# Side-chain changes in an antibody Fv against a BrnT family toxin

A lone tryptophan marks this site on a bacterial BrnT family toxin, where strands, helices and loops all contribute to the surface facing the antibody. All structures and binding effects described here are predicted by computation, and none has been measured.

Target sequence: MKIEYAPDKAAANSSNHEGVTFEEAKQVLLDPYVLTREDVDADGEQRFVSLGMGDKGRILIVVWTLRGDFVRLISAWKANQPQKKRYEQQF

Starting Fv: VH: QVQLVQSGAEVKKPGASVKVSCKASGYAFLLSFFHWVRQAPGQGLEWMGRIAPLVGHTKYAPRLQDRVTMTRDTSTSTVYMELSSLRSEDTAVYYCARTFVTRSFYWGQGTTVTVSS VL: DVVMTQSPLSLPVTLGQPASISCKSSQSLLDGLGNNELNWFQQRPGQSPRRLIYEGSKRASGVPDRFSGSGSGTDFTLKISRVEAEDVGVYYCMQVFNRLLTFGQGTRLEIK

The predicted pose of the binder on its target:
């Protein structure tokens, strides 16, 4: 599985979201406890929202899409308290 | 289109093992979770466990964890469930099910396993 | 562990009349994004289960609009506005919380 992102979007994400990088966010997709749902985009592009553990031990929200056989990261940020509690209830 | 095709019916003696396969079609195999659910005659649905095929991580129902093994073959998009030390109580239809996102849920056709002397 | 409790377990219904099935969860199924992780399945005799409702209230593709789901958190209801002969079967609520599947006991719907 290939995971990719646009470099300018990666830089903007770190700037806009408390230093969360797409490299940290990649790990969420490898998390066996990841919770994913479809995001219904008005523009018709299928997007996915994943809640899981990043590689720095932070619980993140990661927005991504499928581009053929690869995953394209769109944005990522720290989970809020209800989201964090939801993820942590799995333990 | 996403489909799950399971291996055929099995008849086993007590003490044997059975291995049921579930071949997935469509995209996102590695990003999906695959579950095994069984249903004894006249009974409800019992979750047996799940496998995350990307890393091979498994979680089993505690009642079955000492007898069940789930594996996958990523090159053929296939998941497997093996149940050992079979008993007559293991007679059931065995289903695989695929989850990916909350609105995405697909069942296999089921595999009948009969355990009799 | 989450426990899913259905009632009634047996539901005889007259054709054309409404039916209602309750499902209660021992834990809230509401996620941090405002969605309930609760599904309803129909299993006709001799068939694999078929999903009717996802996220507590959203109808799956191809499901007639006489089926509706409602509720939030711990209490959920499946309604059939007018029961038809083809609706005979067993109905299960199911949660996918933690990538685990937990089923209710099932409700057998029969035409009386």
């Amino acid at each position: 599985m290939k995971i990719e992102y646009a470099p300018d979007k990666a830089a903007a994400n770190s700037s806009n979201h408390e230093g969360v990088t797409f490299e940290e966010a990649k790990q969420v997709l490898l998390d066996p406890y990841v919770l994913t749902r479809e995001d219904v985009d008005a523009d018709g592009e299928q997007r996915f929202v994943s809640l899981g553990m990043g590689d720095k031990g932070r619980i993140l929200i990661v927005v991504w899409t499928l581009r053929g056989d690869f995953v394209r990261l769109i944005s990522a940020w720290k989970a809020n308290q209800p989201q964090k509690k939801r993820y942590e209830q799995q333990f | 289109q996403v489909q799950l095709v399971q291996s055929g019916a099995e008849v086993k003696k007590p003490g044997a093992s059975v291995k049921v396969s579930c071949k997935a079609s469509g995209y996102a195999f590695l990003l999906s979770f695959f579950h095994w659910v069984r249903q004894a005659p006249g009974q409800g649905l019992e979750w047996m466990g799940r496998i995350a095929p990307l890393v091979g991580h498994t979680k089993y129902a505690p009642r079955l964890q000492d007898r069940v093994t789930m594996t996958r073959d990523t090159s053929t998009s296939t998941v497997y469930m093996e149940l050992s030390s079979l008993r007559s109580e293991d007679t059931a239809v065995y289903y695989c099910a695929r989850t990916f996102v909350t609105r995405s849920f697909y069942w296999g056709q089921g595999t009948t396993v009969t355990v009799s002397s | 562990d989450v426990v899913m409790t259905q009632s009634p377990l047996s539901l005889p219904v007259t054709l054309g009349q409404p039916a209602s099935i309750s499902c209660k969860s021992s834990q809230s199924l509401l996620d941090g994004l405002g969605n309930n992780e609760l599904n309803w399945f129909q299993q006709r005799p001799g068939q694999s289960p078929r999903r009717l409702i996802y996220e507590g209230s959203k109808r799956a593709s191809g499901v007639p609009d006489r089926f509706s789901g409602s509720g939030s958190g711990t209490d959920f209801t499946l309604k059939i506005s007018r029961v038809e002969a083809e609706d005979v079967g067993v109905y299960y609520c199911m949660q996918v919380f933690n990538r685990l599947l937990t089923f209710g006991q099932g409700t057998r719907l029969e035409i009386k």

Numbering is sequential along each chain. Antibody residues are marked VH or VL, and unmarked residues belong to the target. At the start, VH lies against Trp64, Phe48 and the stretch from Pro32 to Glu38, while VL mainly faces the helix bearing Arg86, Gln89 and Gln90. Each variant is made from, and compared with, the best design so far.

## VL Phe97→Met

What happens when a CDR-L3 ring becomes a flexible chain? The modelled interface holds steady, and the change is not kept. Phenylalanine rests against Arg86 and Gln89, whereas methionine only grazes Gln89, suggesting that the ring's contacts contribute little.

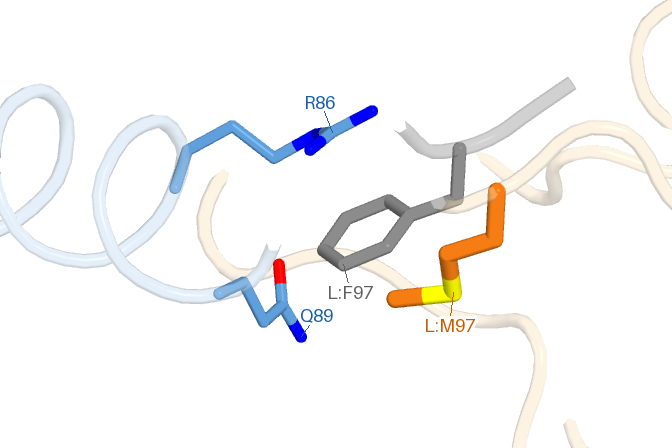
VL Phe97→Met beside Arg86 and Gln89, with the old side chain gray, the new one orange and target residues blue. The close-ups each come from a single predicted structure, whose polar contacts are dashed; the text follows the consensus of the predictions, so the two can differ.

## VH Phe33→His and VL Asn35→Tyr

How do histidine in CDR-H1 and tyrosine in CDR-L1 fare together? They leave the modelled interface about the same and are dropped. Phenylalanine covers Pro32 and Val34, but the more polar histidine scarcely reaches Pro32. Tyrosine settles against Arg37, which asparagine only brushes, and VH Val101 loses contact with Glu38. The changes could each be neutral or could offset one another.

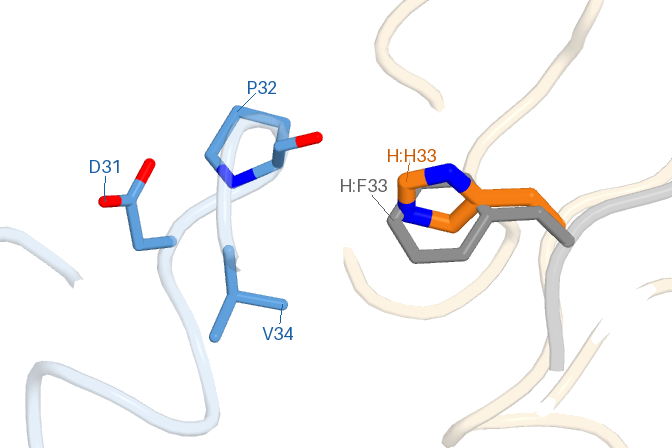
VH Phe33→His with target Asp31, Pro32 and Val34.

## VH Phe33→Met

What does methionine do at this CDR-H1 position? It makes no appreciable difference to the modelled interface, so phenylalanine stays. Packing against Pro32 and Val34 dwindles to a light touch on Pro32, while VL Leu33 gains contact with Arg86. An aromatic ring appears dispensable here.

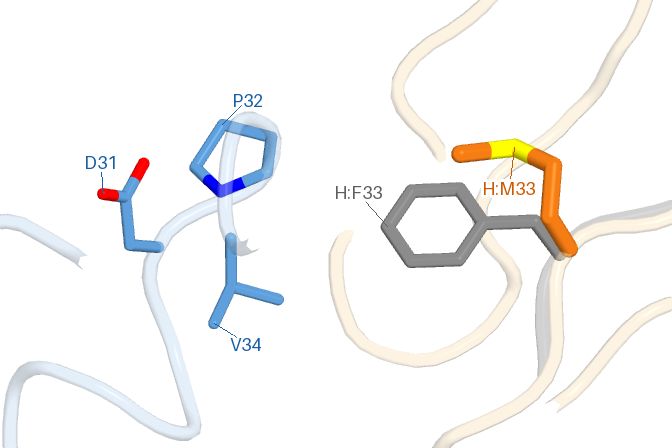
VH Phe33→Met with target Asp31, Pro32 and Val34.

## VH Phe100→Tyr

What follows from adding a hydroxyl to this CDR-H3 ring? The modelled interface deteriorates, and the change is rejected. Phenylalanine nestles against Phe48 and Trp64, but the tyrosine variant cannot be placed reliably. Its hydroxyl plausibly crowds this aromatic patch or sheds water without finding a hydrogen-bond partner.

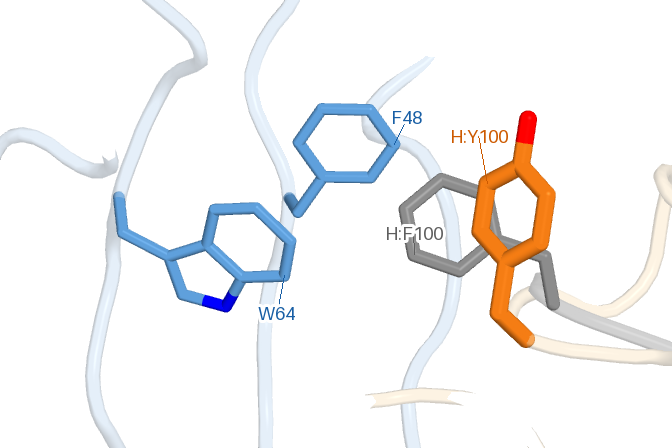
VH Phe100→Tyr with target Phe48 and Trp64.

## VL Phe97→Trp

How does a larger ring in CDR-L3 compare? The modelled interface is essentially unchanged, and the starting design stands. Like phenylalanine, tryptophan lies against Arg86 and Gln89. The VL Gly32 backbone gains a hydrogen bond to Gln83 and VL Leu33 meets Val49, but VL Asp31 stops packing against Arg86. The extra bulk seems to rearrange contacts without net benefit.

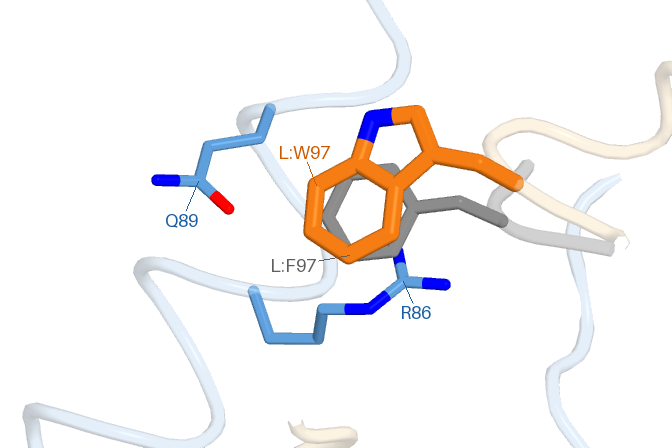
VL Phe97→Trp with target Arg86 and Gln89.

## VH Thr102→Tyr and VL Glu37→Arg

What comes of pairing a bulkier CDR-H3 residue with a charge reversal in CDR-L1? The modelled interface deteriorates sharply, and both changes are discarded. Beforehand, threonine contacts Arg37 and glutamate forms a salt bridge with Arg86; afterwards, no dependable arrangement emerges. Replacing that bridge with facing positive charges is a likely cost, although tyrosine's bulk could also contribute.

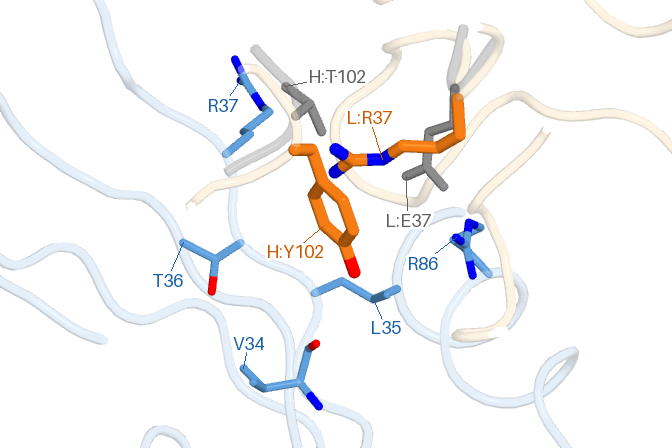
VH Thr102→Tyr and VL Glu37→Arg, overlaid on the earlier design's pose, with target Val34 through Arg37 and Arg86.

## VL Arg99→Ile

What if a charged CDR-L3 residue becomes a branched hydrophobic one? The modelled interface improves greatly, making this the best design so far. Arginine's hydrogen bond to the Val34 backbone gives way to isoleucine packing against Tyr33. Elsewhere, VH Thr102 and Thr36 form a hydrogen bond between their backbones, the VL Gly32 backbone bonds to Gln89, and VL Leu33 meets Arg86. A compact nonpolar group probably suits the tyrosine ring, costs less to bury than a charge, and lets both chains settle.

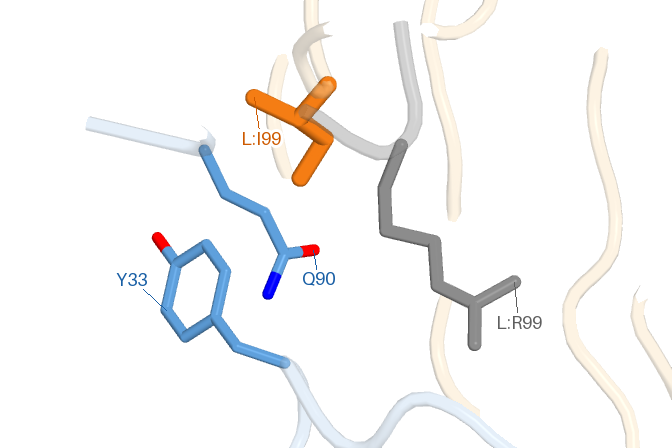
VL Arg99→Ile with target Tyr33 and Gln90, the old binder overlaid on the new pose.

## VH Leu31→Tyr and VL Phe97→Tyr

What is the effect of tyrosines in both CDR-H1 and CDR-L3? The modelled interface deteriorates severely, so neither is retained. In the best design so far, leucine sits against Met1 and Trp64, and phenylalanine against Gln89. The variant has no trustworthy placement. Since VL position 97 tolerates other side chains, a large, partly polar ring near Trp64 is the stronger suspect, though the pairing prevents a firm assignment.

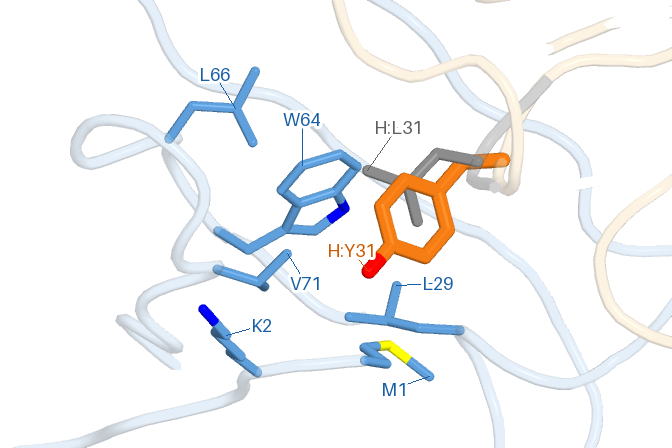
VH Leu31→Tyr with target residues including Met1, Leu29, Trp64 and Leu66.

## VH Arg50→His

How does histidine compare with arginine in CDR-H2? With it, the modelled interface deteriorates greatly, and arginine stays. Arginine donates a hydrogen bond to the Pro32 backbone, while the variant's position on the target is uncertain. Shorter and usually uncharged, histidine may be unable to reach and hold that carbonyl.

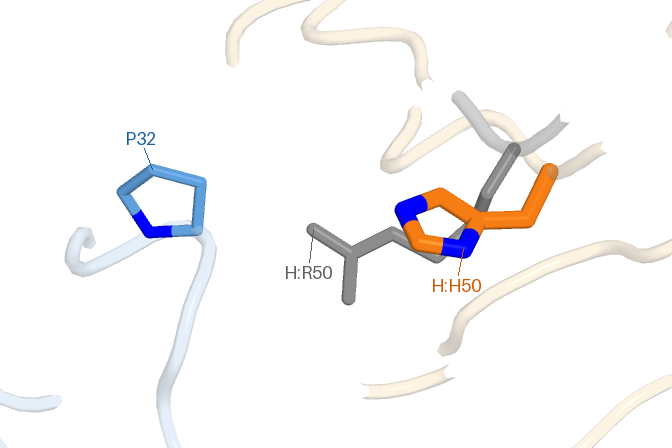
VH Arg50→His with target Pro32.

## VH Phe33→Thr

What results from a small polar residue at this CDR-H1 position? The modelled interface stays about level, and the change is set aside. Threonine gives up the ring's contacts with Pro32 and Val34 and makes no lasting ones of its own, while the VL Ile99 and Gln90 backbones gain a hydrogen bond. As with methionine, losing the ring seems to cost little.

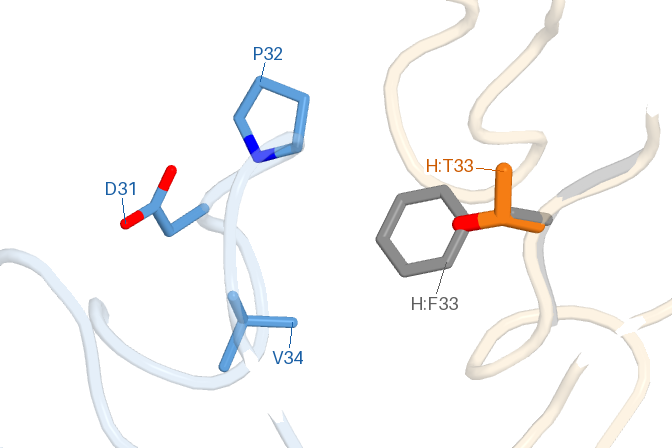
VH Phe33→Thr with target Asp31, Pro32 and Val34.

## VL Asn98→Lys

What does a longer, positive side chain do in CDR-L3? The modelled interface improves, and lysine is carried forward alongside VL Ile99. Asparagine rests against Gln90, whereas lysine hydrogen-bonds to the Gln89 backbone. VL Ile99 also gains packing and a backbone-to-backbone hydrogen bond with Gln90. Lysine's reach and charge probably suit the carbonyls exposed at the end of this helix.

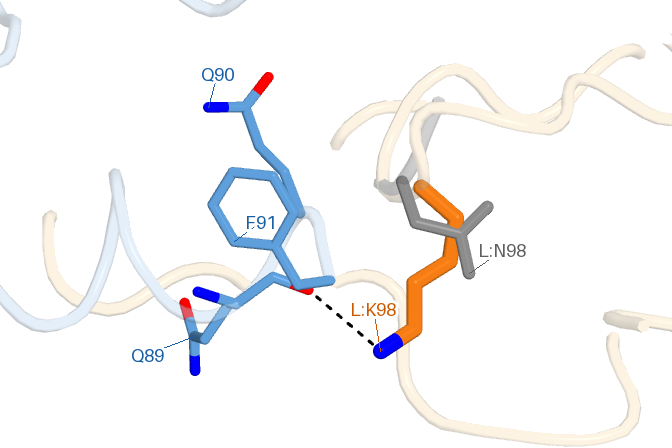
VL Asn98→Lys with target Gln89, Gln90 and Phe91.

## VL Ile99→Leu

What happens when this CDR-L3 side chain branches at a different carbon? The modelled interface remains much the same, so isoleucine is retained. Leucine preserves the packing against Tyr33 and Gln90 and the backbone bond to Gln90. It also reaches Phe91, and VH Thr102 adds a hydrogen bond to the Thr36 backbone. These additions bring no evident gain, suggesting that nonpolar character matters more than exact shape.

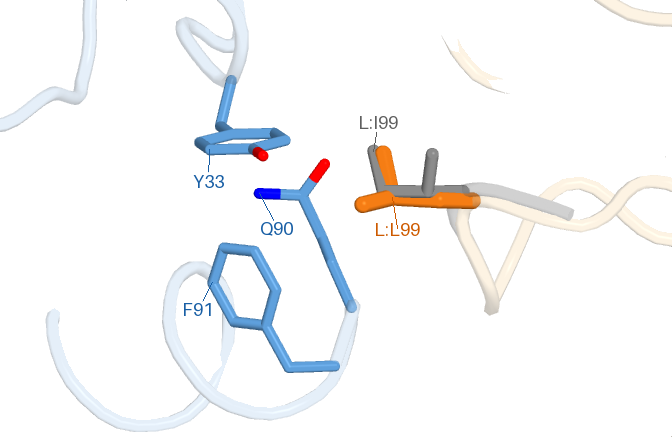
VL Ile99→Leu with target Tyr33, Gln90 and Phe91.

## VH Leu30→Val and VH Val101→Leu

What follows from shortening a CDR-H1 side chain and lengthening one in CDR-H3? The modelled interface deteriorates, and the pair is dropped. VH position 30 contacts Met1 either way. VH Leu101 keeps valine's contacts with Thr36, Arg37 and Phe48 and adds Glu38, which loses its salt bridge to VH Arg103. Extra nonpolar bulk beside that carboxylate may be unwelcome, but neither change is tested alone.

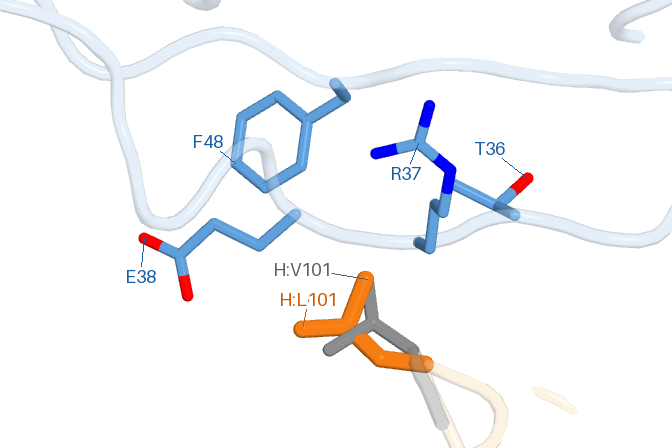
VH Val101→Leu with target Thr36, Arg37, Glu38 and Phe48.

## VH Val101→Gly and VL Phe97→Val

How do smaller residues in CDR-H3 and CDR-L3 fare? Together they improve the modelled interface, and both join the best design so far. VH Val101 presses against Thr36, Arg37 and Phe48, whereas glycine only skims Thr36, Arg37 and Glu38. VL Val97 trades the ring's packing against Gln89 for glancing contact with Arg86, Gln89 and Gln90.

The new contacts appear at VH Thr102, which now lies against Arg37 and hydrogen-bonds to Glu38 through backbone and side chain. Its backbone bond with Thr36 disappears, as does the salt bridge from VH Arg103 to Glu38. Glycine's flexibility may let the loop refit along the strand, although the credit belongs to the pair.

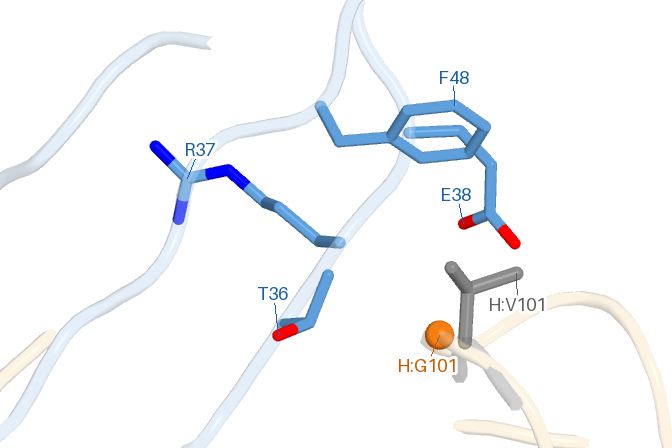
VH Val101→Gly with target Thr36, Arg37, Glu38 and Phe48.

## VL Asn35→Tyr

What does this CDR-L1 tyrosine do on its own? The modelled interface shows no clear shift, and asparagine stays. Asparagine has no persistent target contact, while tyrosine leans against Arg37. Aromatic rings often pair well with arginine, so the contacts do not explain the lack of gain.

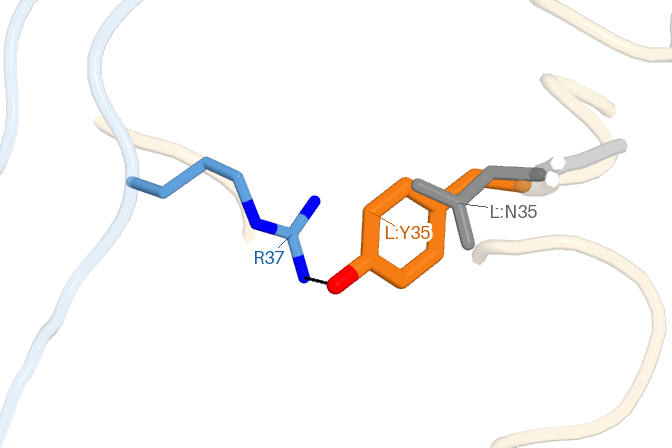
VL Asn35→Tyr with target Arg37.

## The resulting design

The best design overall carries VH Val101→Gly, VL Phe97→Val, VL Asn98→Lys and VL Arg99→Ile. Its modelled interface is greatly improved over the start and is predicted with confidence.

Final Fv: VH: QVQLVQSGAEVKKPGASVKVSCKASGYAFLLSFFHWVRQAPGQGLEWMGRIAPLVGHTKYAPRLQDRVTMTRDTSTSTVYMELSSLRSEDTAVYYCARTFGTRSFYWGQGTTVTVSS VL: DVVMTQSPLSLPVTLGQPASISCKSSQSLLDGLGNNELNWFQQRPGQSPRRLIYEGSKRASGVPDRFSGSGSGTDFTLKISRVEAEDVGVYYCMQVVKILLTFGQGTRLEIK

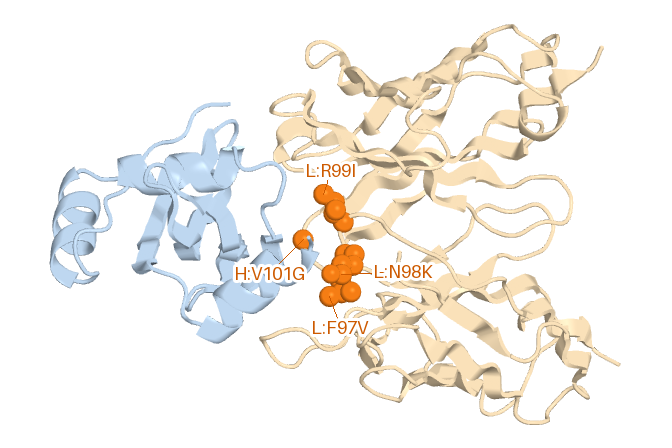
The whole final complex, with the target pale blue, the binder pale orange and side chains that differ from the start as orange spheres.

## What this target wants from a binder

Around Trp64, the predictions favor nonpolar side chains: VH Phe100 on the Phe48 side and VH Leu31 on the Met1 side. At the nearby loop, they favor a long hydrogen-bond donor, VH Arg50, for the Pro32 backbone, and isoleucine or leucine at VL position 99 against Tyr33.

Along the helix, the favored design offers acidic VL Asp31 and VL Glu37 to Arg86, and VL Lys98 to the backbone of Gln89 and the following Phe91. At Glu38, it supplies hydrogen bonds from VH Thr102, an arrangement seen with small residues at both VH position 101 and VL position 97. Rings appear optional at VH position 33 and VL positions 35 and 97, where more contact need not mean stronger predicted binding.

The predictions argue against tyrosine at VH position 100, histidine at VH position 50 and arginine at VL position 99. More tentatively, because the evidence comes from paired changes, they discourage a positive charge at VL position 37 and added bulk at VH positions 31, 101 and 102.